# Substitutions in a minibinder against NudC domain-containing protein 2

The binder covered a surface of NudC domain-containing protein 2 (from Gnathostomata) made up of an exposed strand, a short helix and neighbouring loops. The starting design, a 94-residue minibinder, paired its fourth strand with the target strand and laid its second helix alongside. All structures and outcomes here are predictions, with no experimental measurements behind them.

Target sequence: MSAPFEERSGVVPCGTPWGQWYQTLEEVFIEVQVPPGTRAQDIQCGLQSRHVALSVGGREILKGKLFDSTIADEGTWTLEDRKMVRIVLTKTKRDAANCWTSLLESEYAADPWVQDQMQRKLTLERFQKENPGFDFSGAEISGNYTKGGPDFSNLEK

Starting binder sequence: SGEILFNIFIEIIGKIGNKEELEELVELLKEKIGIDSLKIEEDEDYVSAEIVVLDLSKKKSQKVLKKIDEALDEVEKKFGKPASVRIVLKPKSQ

Predicted starting complex, target first:
Amino acid sequence: MSAPFEERSGVVPCGTPWGQWYQTLEEVFIEVQVPPGTRAQDIQCGLQSRHVALSVGGREILKGKLFDSTIADEGTWTLEDRKMVRIVLTKTKRDAANCWTSLLESEYAADPWVQDQMQRKLTLERFQKENPGFDFSGAEISGNYTKGGPDFSNLEK
Amino acid sequence: SGEILFNIFIEIIGKIGNKEELEELVELLKEKIGIDSLKIEEDEDYVSAEIVVLDLSKKKSQKVLKKIDEALDEVEKKFGKPASVRIVLKPKSQ
Repeated sequence: MSAPFEERSGVVPCGTPWGQWYQTLEEVFIEVQVPPGTRAQDIQCGLQSRHVALSVGGREILKGKLFDSTIADEGTWTLEDRKMVRIVLTKTKRDAANCWTSLLESEYAADPWVQDQMQRKLTLERFQKENPGFDFSGAEISGNYTKGGPDFSNLEK
Repeated sequence: SGEILFNIFIEIIGKIGNKEELEELVELLKEKIGIDSLKIEEDEDYVSAEIVVLDLSKKKSQKVLKKIDEALDEVEKKFGKPASVRIVLKPKSQ
């Protein structure tokens, strides 16, 4: 059973004019809404250690210096149903102290509430990583537990 | 790193009633691009295909993406409603 704050089931998105971005300890995800029918050949995506560039149909969507460094040859992009581009970047610094507060150095920053939620999520992920045999839920509840134990209920564990 | 190779994955999913559309898209892709792996699965509700093209240079990957788009355009013109399609470009590790 996964932890009550499930690392894979929840994200804390930061909204942008073109879609959203979010992160885990190890990765940054960029999701861009594109016009329906966008073709794969219309996508120009450059992924470098500290820079990202995305153009669709000759129109620049985002371009700039990333908040922190990434591993360039692990970056990927996906076009889904000709209407969404998803970029996945792998962070070089992967501990909770390296929570990205913006996607680029000075653009697409999370508002204070989103920043707090992102930090809390990453802090929990770090504890889970550092304590693999420890009960991550502690007394946490993943939904409504039935009598008998603090664990995972309806979506259990 | 200097020279990075790429893999392309094409995932196609359609309802079983749209199997003809999916099969034609798969056949067009086989004609237009070099396929390294093809898997087709079917159950009572859905039919799906996964197509893999391995070890492409950046320049070759762009050519393959263009040919994929051509196949999608042809199927859309014929059937008016393409299957759900996901195209993934992924750098090869190392």

## Trial 1: K90N and P91E

At the end of the binder's fourth strand, K90 rested against target T76, and P91 against target D73, G75 and T76. The variant with K90N and P91E underperformed the starting design in silico and could not be placed reliably. Losing the rigid proline or bringing a carboxylate near target D73 may have hurt, but the shorter side chain at position 90 could also have contributed.

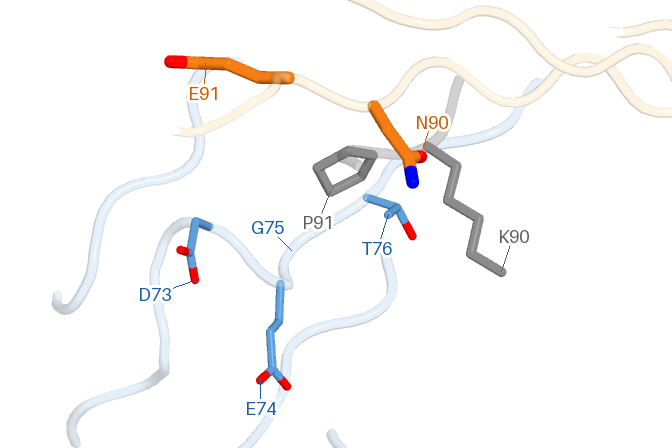
Binder K90N and P91E near target D73, E74, G75 and T76, with old side chains in gray, new ones in orange and target residues in blue. The close-ups each come from a single predicted structure, whose polar contacts are dashed; the text counts only contacts that most of the models share.

## Trial 2: I87L and V88M

Midway along the same strand, binder I87 made a backbone hydrogen bond with target L79, and V88 touched target T78. With I87L and V88M, predicted affinity fell, and the binding geometry became uncertain. Both substitutions removed beta-branched side chains, which favor an extended backbone, so either might have loosened the strand pairing.

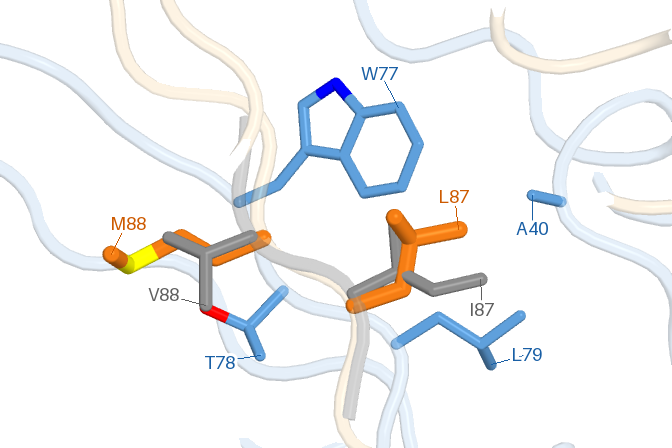
Binder I87L and V88M, overlaid on the earlier pose, near target A40, W77, T78 and L79.

## Trial 3: D69G

Binder D69, in the second helix, lay against target R39 and A40, hydrogen-bonded to the backbone of A40 and Q41, and formed a salt bridge with R82. D69G was expected to reduce affinity. No dependable complex emerged, plausibly because glycine has no side chain to make these bonds and also tends to destabilize helices.

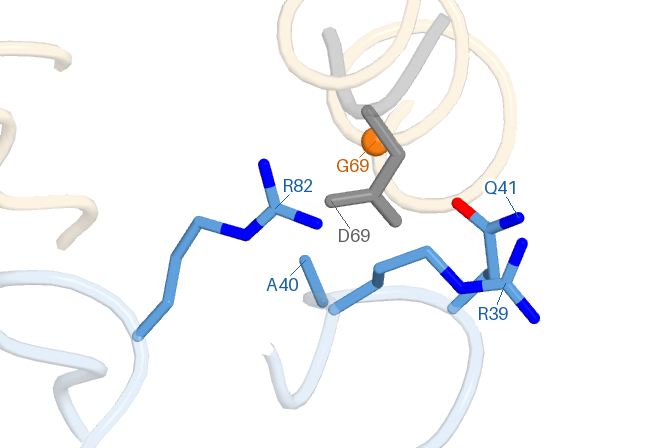
Binder D69G near target R39, A40, Q41 and R82.

## Trial 4: G14A

G14A added a methyl group in the binder's first strand, where the glycine had no consistent contact with the target. The variant outperformed the starting design in silico and became the best design so far. A14 made no lasting contact either, but binder D69 gained a hydrogen bond to target Q41. Alanine may have stiffened the strand and helped indirectly.

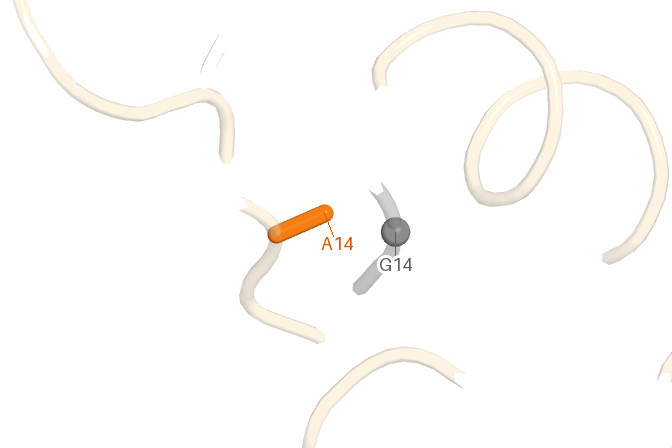
Binder G14A, with no target residue close enough to be drawn.

## Trial 5: L65F and Q94R

Binder L65, in the second helix, nestled against target A40 and W77, while the terminal Q94 only grazed target D73. Combining L65F with Q94R was expected to give a much weaker binder than the G14A design. The modelled arrangement was unreliable. Phenylalanine may have been too bulky for the space beside W77, although its effect could not be separated from the arginine's.

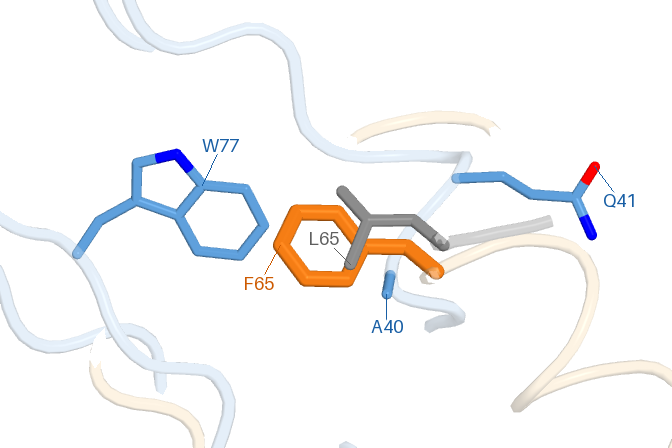
Binder L65F, overlaid on the earlier pose, near target A40, Q41 and W77.

## Trial 6: Q94N

Q94N shortened the binder's last side chain, which had just brushed target D73, by one methylene. This variant was inferior by the score to the best design so far and lacked a well-defined position on the target. So faint an original contact did not explain the decline.

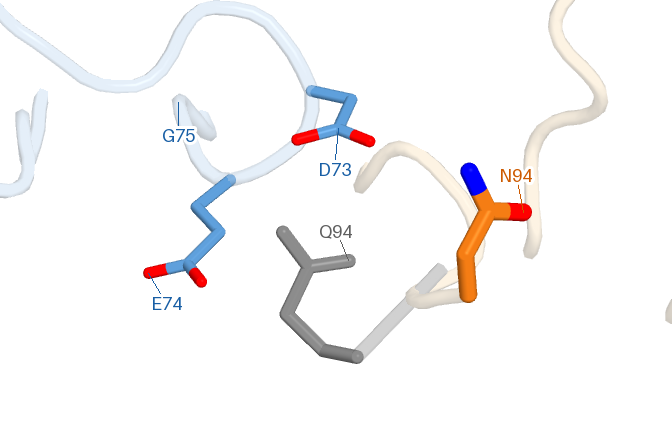
Binder Q94N, overlaid on the earlier pose, near target D73, E74 and G75.

## Trial 7: I87N and V88S

I87N and V88S put small polar residues where the binder strand paired with target L79 and leaned on target T78. Predicted affinity fell sharply, leaving no trustworthy model of the complex. Together the substitutions removed hydrophobic surface and strand preference, which probably undermined the pairing or the binder's own fold.

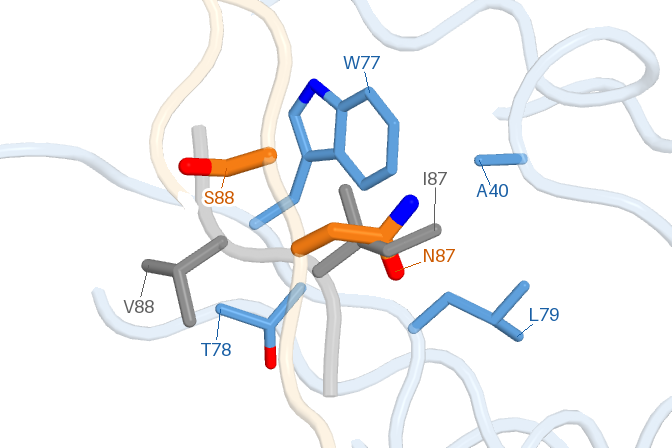
Binder I87N and V88S near target A40, W77, T78 and L79.

## Trial 8: I87V

I87V alone trimmed one carbon from the binder residue whose backbone bonded to target L79. It underperformed the best design so far by a wide margin in silico, and its placement was doubtful. Valine retains both the backbone groups and the beta branch, so the hydrogen bond offered no explanation. With leucine and asparagine also present in losing variants, isoleucine's exact size and shape may have mattered for packing.

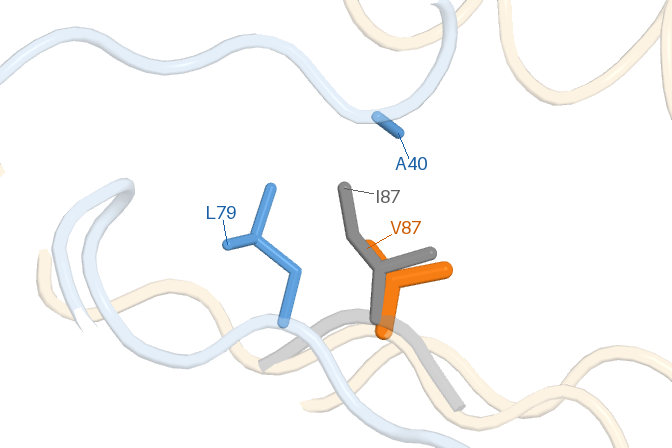
Binder I87V, overlaid on the earlier pose, near target A40 and L79.

## Trial 9: R86K and L89K

In the fourth strand, binder R86 lay across target T78 and E80 and formed a salt bridge with E80. Binder L89 met target W77 through both side-chain packing and a backbone hydrogen bond. The pair R86K and L89K was expected to reduce affinity, and no convincing binding mode was found. Lysine might have engaged E80 less well than arginine did, or its charge might have been poorly accommodated beside W77.

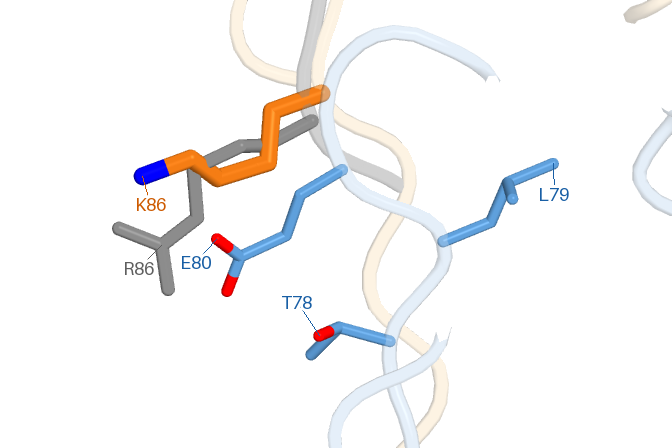
Binder R86K near target T78, L79 and E80.

## Trial 10: D73Y

Binder D73, one helical turn beyond D69, formed salt bridges with target R39 and R82. D73Y proved far inferior by the score. Its contacts could not be assigned with confidence, but a neutral tyrosine would have left both arginines without this acidic partner.

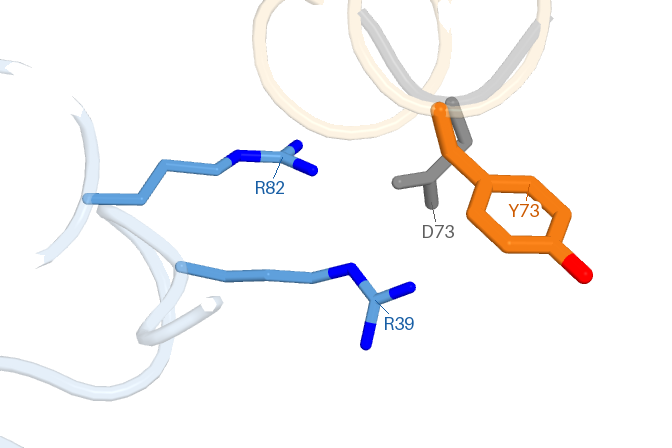
Binder D73Y, overlaid on the earlier pose, near target R39 and R82.

## Trial 11: K90Y

K90Y placed an aromatic ring where the binder's lysine had rested on target T76. Predicted affinity fell steeply, and the binder had no secure placement. Both tyrosine and the earlier asparagine removed a long, flexible, positive side chain, which may have suited this acid-flanked target strand. The contact with T76 did not by itself account for so large a loss.

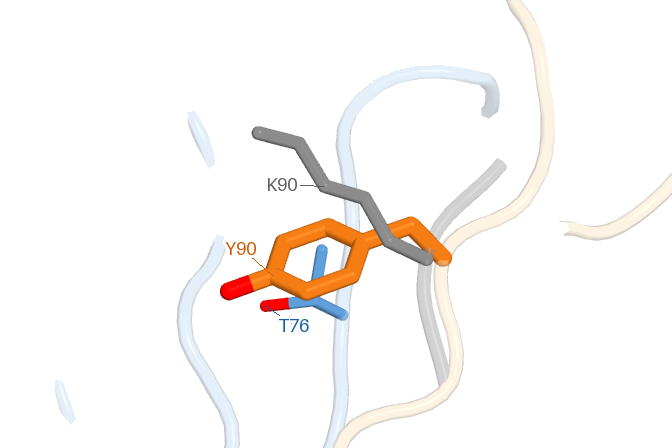
Binder K90Y, overlaid on the earlier pose, near target T76.

## Trial 12: D73G

D73G removed the binder side chain that bridged target R39 and R82. The result was expected to be a far weaker binder, and the complex was poorly defined. Since a large residue and a tiny one had both fared badly here, the lost negative charge was the likeliest common cause.

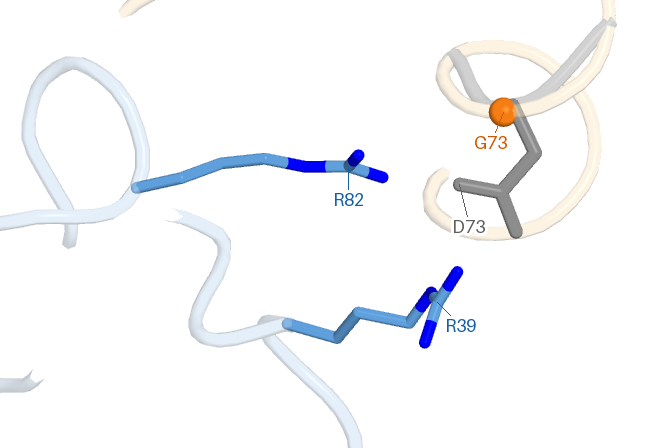
Binder D73G, overlaid on the earlier pose, near target R39 and R82.

## Trial 13: E76R

Farther along the second helix, binder E76 formed another salt bridge with target R82. The charge reversal E76R was expected to reduce affinity greatly. No credible bound structure was obtained, probably because attraction to R82 had given way to repulsion.

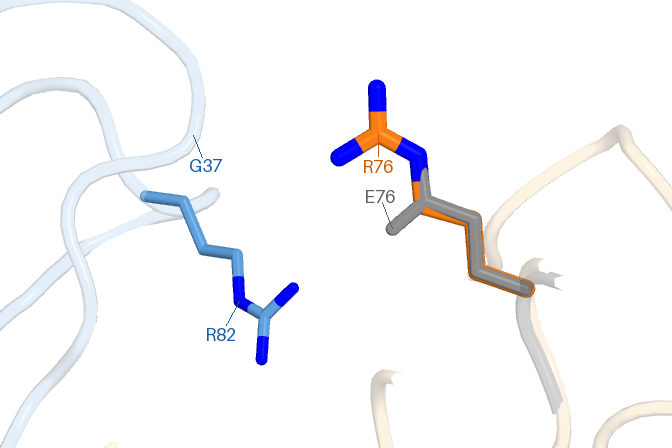
Binder E76R, overlaid on the earlier pose, near target G37 and R82.

## Trial 14: L89H

L89H changed the binder strand residue that lay against target W77 and paired with its backbone. The variant far outperformed the G14A design in silico and became the best design so far. H89 kept the packing and backbone pairing and added a further hydrogen bond to W77, while binder P91 lost contact with target T76. A compact, largely neutral ring that can also hydrogen-bond may have suited the tryptophan better than leucine or lysine.

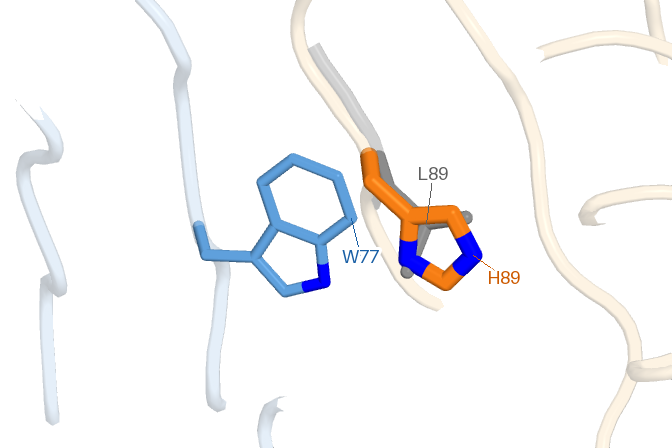
Binder L89H beside target W77.

## Trial 15: D69F

By this stage binder D69 touched target R39, A40 and Q41, made hydrogen bonds to A40, Q41 and R82, and retained its salt bridge with R82. With D69F, predicted affinity fell far below that of the design carrying G14A and L89H. The modelled pose could not be trusted. Like glycine, phenylalanine lacked the carboxylate for this network, and its bulk probably crowded the site as well.

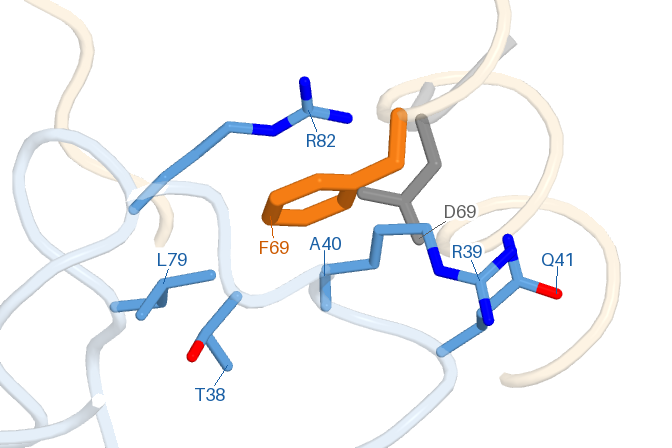
Binder D69F, overlaid on the earlier pose, near target T38, R39, A40, Q41, L79 and R82.

## Trial 16: V52A and K81E

V52A changed the binder's third strand and K81E one of its loops, at positions with no persistent target contact. Together they were expected to enhance affinity over the best design so far, and both were kept. Neither new residue engaged the target consistently, and binder I13 lost a contact with target A3. The contacts did not explain the gain, and neither substitution could be credited alone.

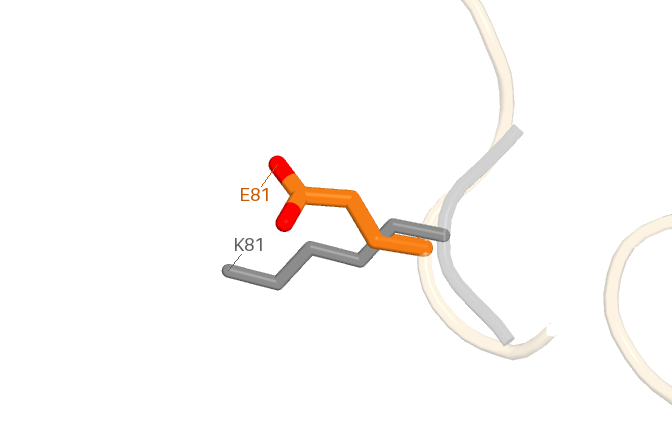
Binder K81E, with no target residue close enough to be drawn.

## The final design

The best design overall carried G14A, V52A, K81E and L89H. It far outperformed the starting design in silico, and its interface was predicted with confidence. In this model H89 still packed and paired with target W77, though its extra hydrogen bond was absent, and binder D73 bridged only to target R82. Binder E11, I13, S84 and R86 also touched target F5, near the target's N terminus.

Final binder sequence: SGEILFNIFIEIIAKIGNKEELEELVELLKEKIGIDSLKIEEDEDYVSAEIAVLDLSKKKSQKVLKKIDEALDEVEKKFGEPASVRIVHKPKSQ

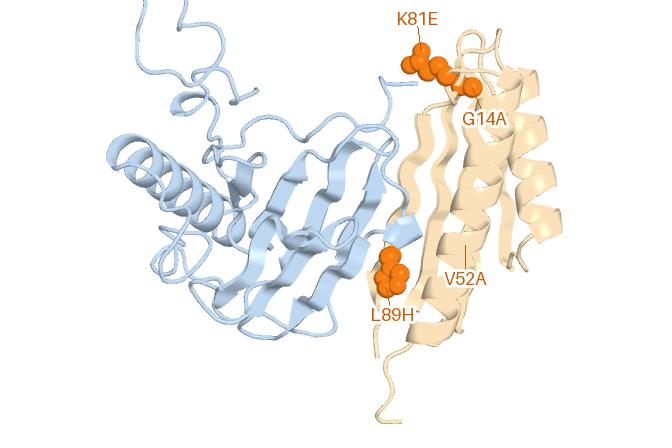
The final complex, with the target in pale blue, the binder in pale orange and side chains that differ from the start as orange spheres.

## What this target wants from a binder

The predictions favored an acidic helix face, with binder D69, D73 and E76 gathered around target R82 and D69 also bonding to the backbone of target A40 and Q41. Glycine or an aromatic residue at binder positions 69 and 73, and a positive charge at 76, were all disfavored.

They also favored a strand whose binder positions 85, 87 and 89 paired with target D81, L79 and W77. Isoleucine was preferred at 87, where even valine was costly, and histidine at 89 gave the largest single gain. Lysine was preferred to tyrosine at 90. Binder L65, R86, V88 and P91 were changed only in pairs, so the case for keeping them was less direct.

Away from the interface, the predictions favored alanine over glycine at binder position 14, and V52A together with K81E. Above all, they argued against removing the helix's negative charges or reshaping the hydrophobic middle of the pairing strand.